# Designing a nanobody against a polymerase beta nucleotidyltransferase domain-containing protein

The target is a polymerase beta nucleotidyltransferase domain-containing protein; the stretch used here may be only one of its domains. The binder is a nanobody, a single antibody domain that reaches its target mainly through three loops, CDR1, CDR2 and CDR3. Residues are numbered sequentially along each chain.

Target sequence: MELEKLPKSIQDELNIAKEIILTAGAKEIYIFGSIARGDYSDNSDIDLAIIGLEKSKFFHVYGELLEKLRHDIDVIGLDYDNEFSTELKKSGTLIRVA

Starting design: QVQLQESGGGLVQAGGSLRLSCATSTHISSLHYVAWFRQAPGKEREFVAVLLIRENLADYANSVKNRFTISRDNAKNTVYLQMNSLKPEDTAVYYCAASRGSIRFGSADDYDNWGQGTQVTVSS

Computed backbone of the complex, before any changes:
């Protein structure tokens, strides 16, 4: 999937998200879900998976994303050792955006 | 469509403890967030605690931090609120709420599934 072909609104939102997440100390950012599968519209949810963000900062980052972004978002810690993250890494589509 | 049922409320003396339960009609792993809110008579519902299911991370209102603990038991499809060092100011109807989507964790308006509530009364 080519990120530059995404709607401008989604590209702008991803840039805002990258700034917030990286400033908080995260190391890697991926998209998943409908956007990553190429099955999206201008109003699609933005589903983000993060590596390297301290758990103590997760609620703050998530809250900031919800305040700054217009799209509905879902955020997960890909390295937080849970069943969903494990399945996403095995069989899901992840596209690195930072 | 998720049904939520609170239990465990009652009358307790100040300084005492109670554990509230929120039974869910679906597997907990299908939920993103489960929260507790409370409402005293004549007041707005106020945020108490939230559990992010996938991350197993919790956050709390400042008024209950270090006294209340949210947790879960996946096998029982139940989220708990352990309430210690209870004060008369904790007297309220306690509601559990759930969401499968994005929410502002402290905003009652963003939760789409609610239980009927359980009364907690803390006497002096």
């Amino acid at each position: 999937m080519e990120l530059e072909k995404l709607p401008k609104s989604i590209q702008d939102e991803l840039n805002i998200a990258k700034e917030i997440i990286l400033t908080a100390g995260a190391k890697e950012i991926y998209i998943f879900g409908s956007i990553a599968r190429g099955d999206y519209s201008d109003n699609s949810d933005i589903d983000l998976a993060i590596i390297g963000l301290e758990k103590s900062k997760f609620f703050h980052v998530y809250g900031e994303l919800l305040e700054k972004l217009r799209h509905d978002i879902d955020v997960i810690g890909l390295d937080y050792d849970n069943e969903f993250s494990t399945e996403l890494k095995k069989s899901g589509t992840l596209i690195r955006v930072a | 469509q998720v049904q939520l049922q609170e239990s465990g409320g009652g009358l307790v003396q100040a300084g005492g403890s109670l554990r509230l339960s929120c039974a869910t009609s679906t597997h907990i792993s299908s939920l993103h967030y489960v929260a507790w809110f409370r409402q005293a008579p004549g007041k707005e519902r106020e945020f108490v605690a939230v559990l992010l299911i996938r991350e197993n991370l919790a956050d709390y209102a400042n008024s209950v931090k270090n006294r209340f603990t949210i947790s879960r038991d996946n096998a029982k499809n139940t989220v708990y609120l352990q309430m210690n060092s209870l004060k008369p100011e904790d007297t309220a109807v306690y509601y559990c709420a759930a969401s499968r989507g994005s929410i502002r964790f402290g905003s009652a308006d963003d939760y789409d599934n609610w239980g009927q509530g359980t009364q907690v009364t803390v006497s002096s």

Every structure and every binding outcome below was computed; none was measured at the bench.

The starting design had no trustworthy placement on the target. The modelling could not settle where its loops sat, so no contact could be assigned to any residue. It served as the first current lead, and each trial below changed the lead of its moment.

## 1. L52D

This swap put an acidic side chain in place of a greasy one in CDR2 of the binder. Looking at L52D, the predicted binding verdict was unfavorable. Neither L52 nor D52 had a reliably modelled position against the target, so the contacts cannot say why. The starting design remained the current lead.

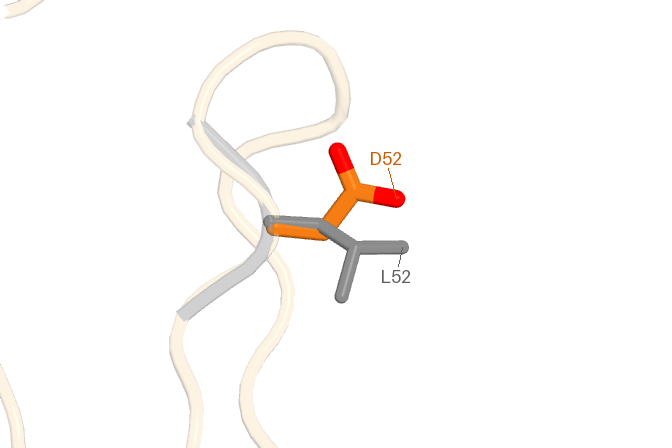
L52D, with the old side chain in gray and the new one in orange; target residues are blue in these views, but none lies close enough to be drawn here. In every panel, a dashed line is a polar contact in that particular model; the discussion ignores those that don't recur across predictions.

## 2. R54E, S102E and F105Y

R54E reversed a charge in CDR2, while S102E added an acid and F105Y a hydroxyl in CDR3. After these three swaps, the binder was predicted to hold the target more loosely than the current lead did. The pose was unsettled before and after, so the effect cannot be traced to any one of them. None was kept.

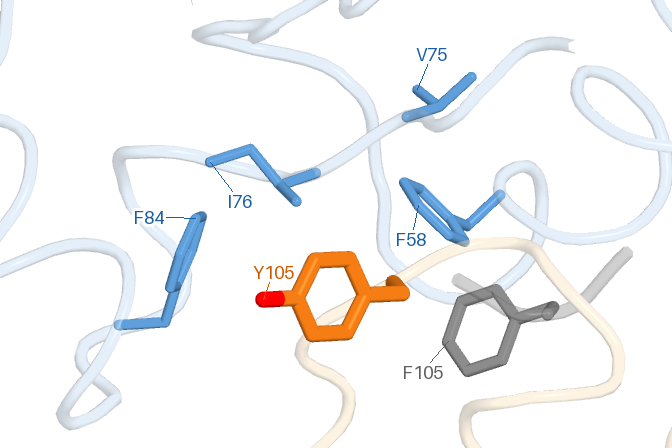
F105Y, shown with target residues F58, V75, I76 and F84.

## 3. Y33E, L57S and F105E

Here three binder loops changed at once: Y33E in CDR1, L57S in CDR2 and F105E in CDR3. In the presence of the trio, predicted binding to the target appeared diminished. All three swaps gave up greasy or aromatic surface, which may have hurt, but with no dependable pose on either side that stays a guess. The starting design was still the lead.

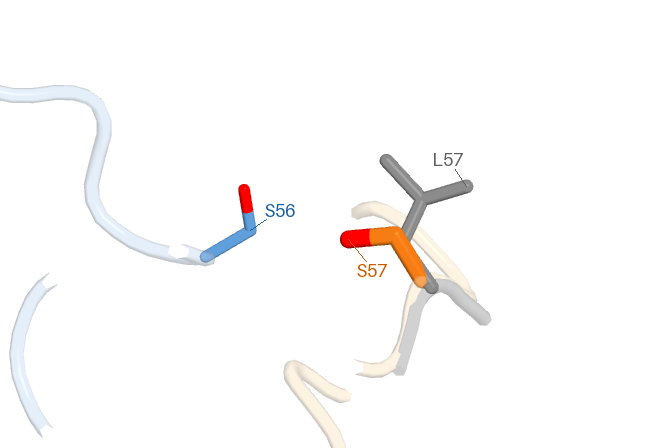
L57S, shown with target residue S56.

## 4. G101R

G101R replaced the smallest residue, in CDR3, with a long, positively charged one. Following this swap, predicted binding to the target was greatly enhanced. The design now had a confident pose, with CDR2 and CDR3 of the binder both resting on the target. R101 itself, however, made no steady contact, so the contacts do not explain the gain. G101R was carried forward in the new current lead.

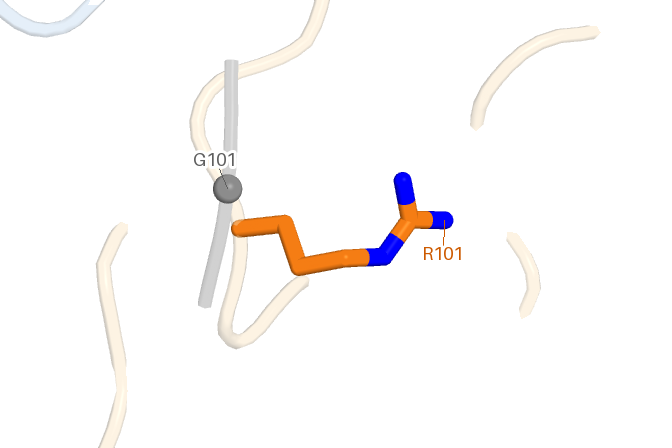
G101R, with no target residue close enough to be drawn.

## 5. L57M, A58L and F105K

Two neighbors in CDR2 changed, L57M and A58L, together with F105K in CDR3. Against the target, this variant was predicted to perform far worse than the current lead. In the lead, L57 had lain against K55, F58, F59 and Y80 of the target, and F105 against F59, G63 and L66; A58 only grazed F59. After the swaps the confident pose was gone. A charged lysine is a poor stand-in for a phenylalanine among greasy neighbors, though the three effects cannot be separated. The lead was unchanged.

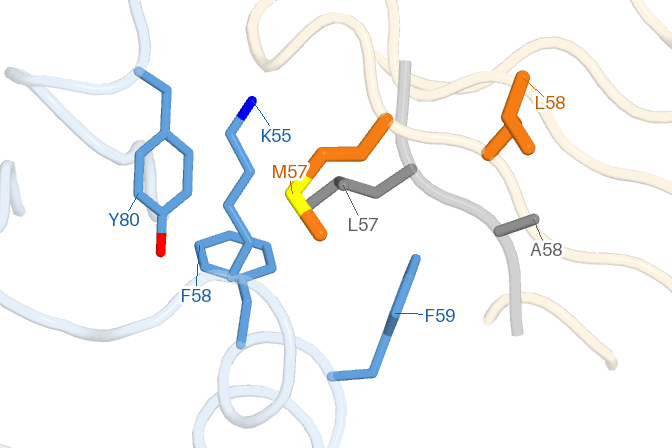
L57M and A58L, shown with target residues K55, F58, F59 and Y80.

## 6. V50L

V50L made a CDR2 side chain slightly larger while keeping it greasy. As far as binding the target goes, it was predicted to be strongly detrimental. L50 still touched F59 of the target, as V50 had, and the binder's F105 gained contact with Y62. But the binder's E55 lost its hydrogen bonds to the backbone of G77 and to N82. The extra bulk may have nudged CDR2 enough to break them. V50 stayed.

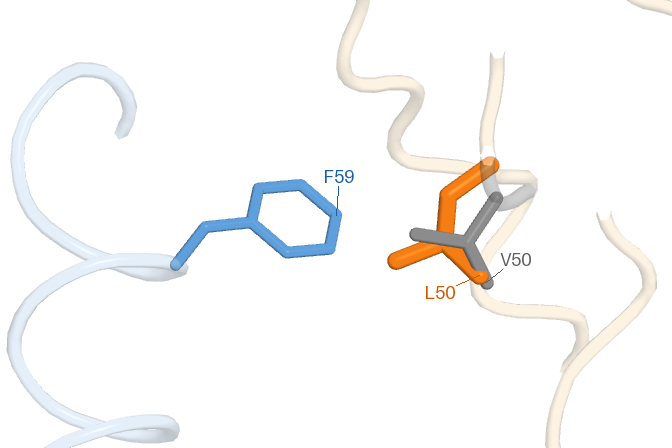
V50L, shown with target residue F59.

## 7. L57S

This time L57S was tried alone, trading a greasy CDR2 side chain for a small polar one. Looking at L57S, the predicted verdict was strongly unfavorable. L57 had been nestled against K55, F58, F59 and Y80 of the target; with S57 no confident placement survived. Serine probably offers too little greasy surface to replace those contacts. The lead kept its leucine.

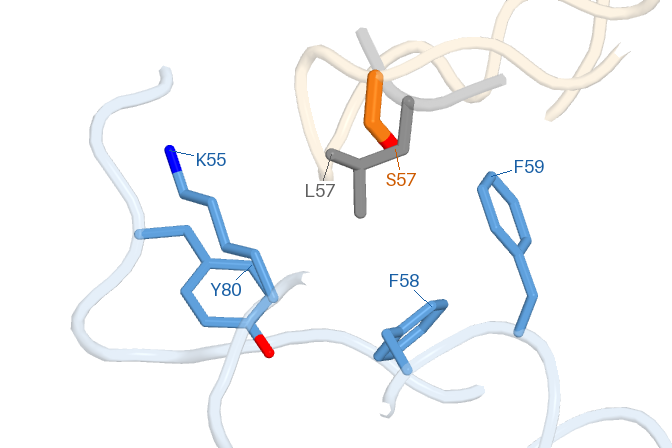
L57S, shown with target residues K55, F58, F59 and Y80.

## 8. R104W

R104W exchanged a positively charged CDR3 side chain for a bulky aromatic one. After this swap, the binder was predicted to hold the target much more loosely than the current lead did. R104 had made only marginal contact with L66 of the target, yet the confident pose vanished with W104. So slight a contact does not account for so large a loss. R104 was retained.

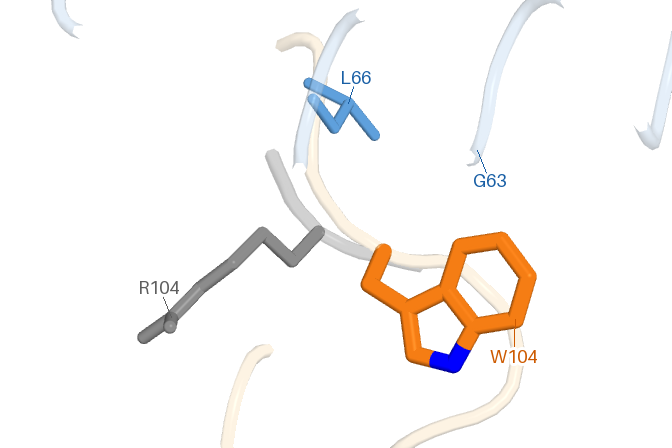
R104W, shown with target residues G63 and L66.

## 9. F105T

F105T replaced the aromatic ring in CDR3 with a small, partly polar side chain. In its presence, predicted binding to the target appeared greatly diminished. F105 had been pressed against F59, G63 and L66 of the target, and T105 left the design without a reliable pose. Threonine likely cannot cover the greasy area that the ring had covered. The lead did not change.

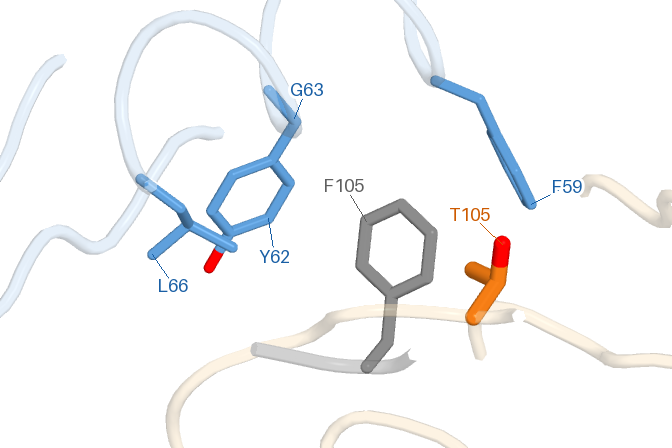
F105T, shown with target residues F59, Y62, G63 and L66.

## 10. R54W

R54W put a large, uncharged aromatic where CDR2 had an arginine. Following this swap, predicted binding to the target was greatly reduced. R54 had formed a salt bridge with D74 of the target while also lying against I76 and F84. W54 had no dependable pose. Tryptophan is greasy enough for I76 and F84, but it has no positive charge to offer D74, which may be what mattered. R54 stayed in the lead.

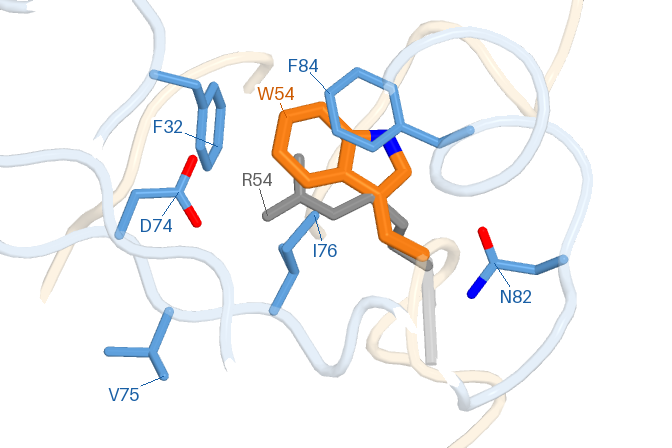
R54W, shown with target residues F32, D74, V75, I76, N82 and F84.

## 11. L52F

L52F kept CDR2 greasy at this position but made the side chain larger and aromatic. Against the target, the variant was predicted to perform worse than the current lead. F52 touched the same target residues as L52 had: F58, F59 and Y62. The changes lay around it. S102 and I103 of the binder gained contacts with Y62, and E55 with Y80, but H32 lost its hydrogen bond to Y62, V50 its contact with F59, and E55 its hydrogen bond to the backbone of G77. The larger ring may have disturbed its neighbors. L52 was kept.

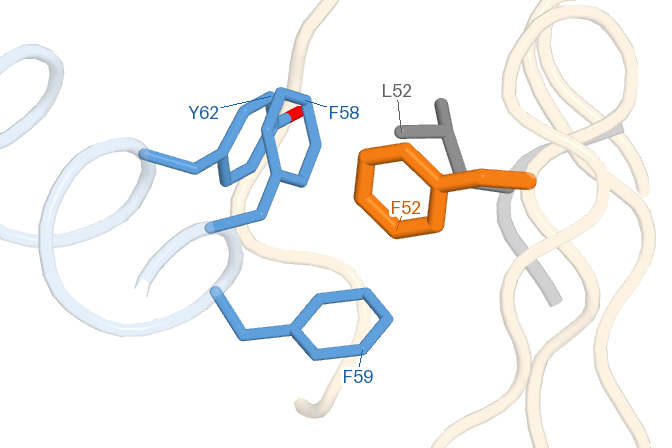
L52F, shown with target residues F58, F59 and Y62.

## 12. R54N

R54N gave the same CDR2 position a shorter, polar, uncharged side chain. As far as binding the target goes, it was predicted to be strongly detrimental. The salt bridge with D74 of the target and the contacts with I76 and F84 were at stake, and no confident pose remained. Asparagine is polar but carries no charge, so, as with tryptophan, the missing positive charge is a reasonable suspect. The arginine stayed.

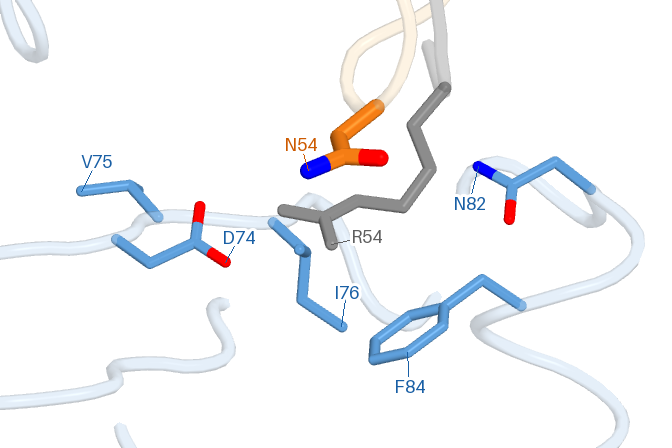
R54N, shown with target residues D74, V75, I76, N82 and F84.

## 13. Y33F

Y33F removed a single hydroxyl from an aromatic side chain in CDR1. Looking at Y33F, the predicted binding verdict was strongly favorable. Y33 had both hydrogen-bonded to Y62 of the target and lain against it; F33 kept only the second contact. The ring evidently sufficed in the model, perhaps because a greasier side chain suits this spot. Y33F joined G101R in the new current lead.

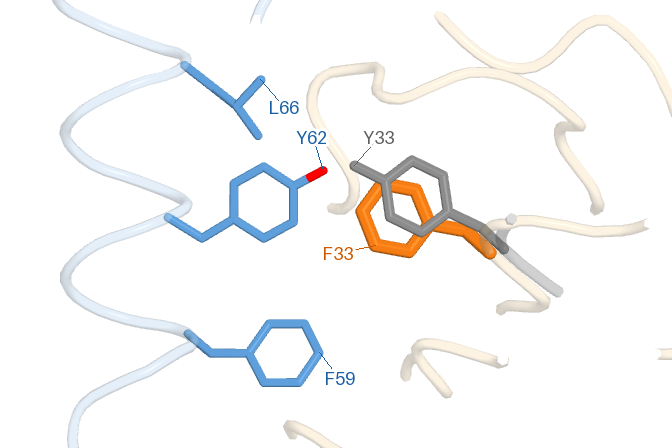
Y33F, shown with target residues F59, Y62 and L66.

## 14. L52D

L52D, first tried on the starting design, was now tested on a lead with a confident pose. After this swap, the binder was predicted to hold the target much more loosely than the current lead did. L52 had been packed against F58, F59 and Y62 of the target, and D52 cost the design its reliable placement. A charged side chain is generally uncomfortable among aromatic rings. The lead still carried L52.

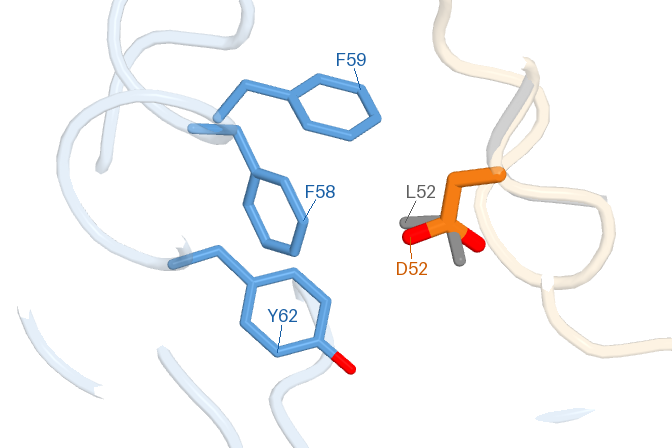
L52D, shown with target residues F58, F59 and Y62.

## 15. R104L

R104L replaced the CDR3 arginine with a greasy, uncharged side chain. In its presence, predicted binding to the target appeared greatly diminished. R104 had only skimmed L66 and E67 of the target, whereas L104 settled more firmly against L66. Better greasy contact therefore did not help. Both replacements tried here, tryptophan and leucine, lacked the positive charge, which may have been useful near the acidic E67. R104 remained.

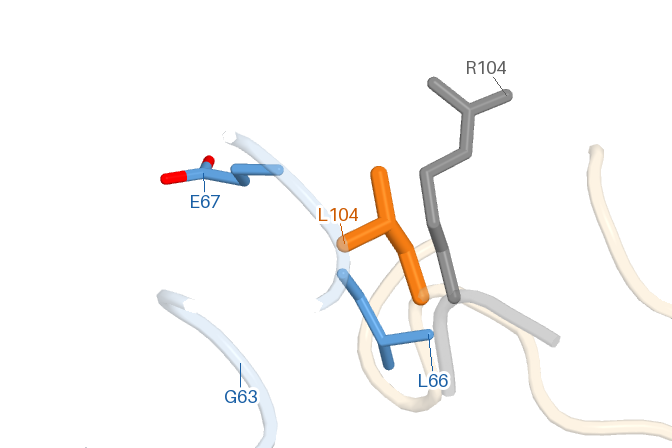
R104L, shown with target residues G63, L66 and E67.

## 16. L52D, G106K and D110G

L52D returned in CDR2, now accompanied by two CDR3 swaps: G106K, which added a positive charge, and D110G, which removed a negative one. Following these swaps, predicted binding to the target was enhanced. D52 touched only F59 of the target, where L52 had also reached F58 and Y62. R54 lost its contact with I76, while R104 gained a hydrogen bond to the backbone of L66. Neither K106 nor G110 touched the target steadily. L52D alone had failed on this same lead, so its companions mattered, but the contacts do not show how or which one. All three swaps were carried forward, alongside G101R and Y33F.

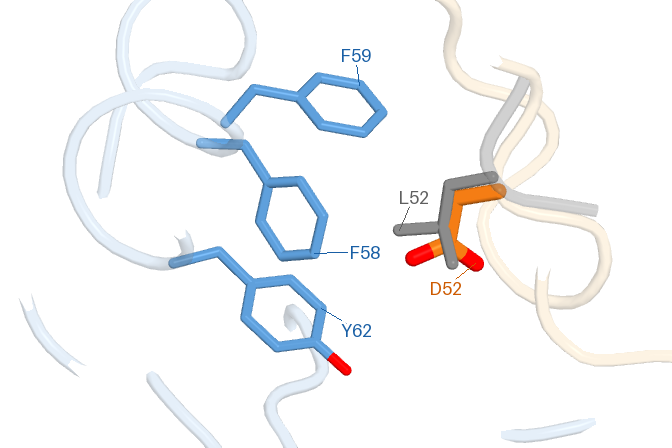
L52D, shown with target residues F58, F59 and Y62.

## 17. F105N

F105N put a small polar side chain in place of the CDR3 ring. Against the target, the variant was predicted to perform far worse than the current lead. F105 had by now been lying against F59, Y62, G63 and L66 of the target, and with N105 the confident pose disappeared. Like threonine, asparagine probably lacks the greasy surface this spot calls for. The lead kept F105.

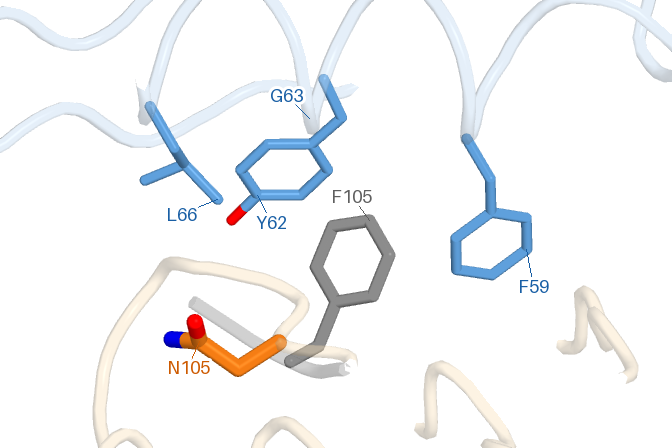
F105N, shown with target residues F59, Y62, G63 and L66.

## The overall best design

The best design was the one from trial 16, carrying Y33F, L52D, G101R, G106K and D110G. It was predicted to bind far better than the starting design, with a confidently modelled interface.

Final design: QVQLQESGGGLVQAGGSLRLSCATSTHISSLHFVAWFRQAPGKEREFVAVLDIRENLADYANSVKNRFTISRDNAKNTVYLQMNSLKPEDTAVYYCAASRRSIRFKSADGYDNWGQGTQVTVSS

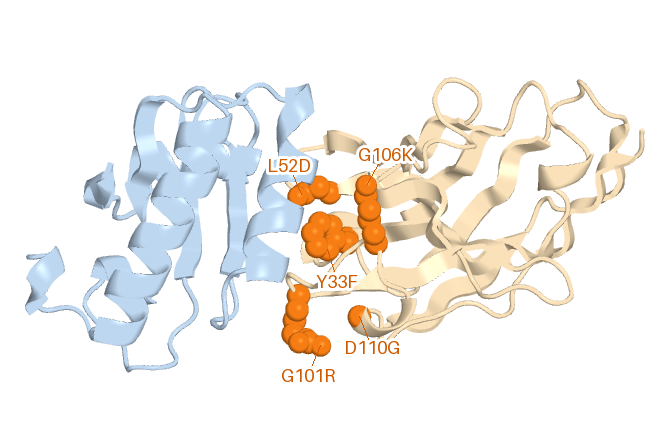
The whole final complex, with the target in pale blue, the binder in pale orange, and the side chains that differ from the start as orange spheres.

## What this target wants from a binder

The predictions favor a binder that covers a greasy patch of the target with CDR2 and CDR3 while meeting its polar edge with charge and hydrogen bonds.

On the greasy side, F105 lies against F59, Y62, G63 and L66, and L57 against K55, F58, F59 and Y80. Keep a large aromatic at 105 and a leucine at 57: threonine and asparagine failed alone at the first, serine alone at the second. V50 seems to need its modest size, since even leucine was costly. At position 33, phenylalanine against Y62 was favored over tyrosine.

On the polar side, R54 forms a salt bridge with D74, and neither tryptophan nor asparagine could replace it. E55 hydrogen-bonds to N82 and the backbone of G77; it was never changed, but designs that lost some of those bonds fared worse. H32 and S102 add hydrogen bonds to Y62, among others. R104 is best left as arginine, as both uncharged replacements did badly.

Two lessons keep their doubt. Aspartate at 52 was favored only alongside G106K and D110G, so it should not be copied alone. And G101R helped greatly without touching the target steadily, a reminder that contacts do not explain every predicted gain.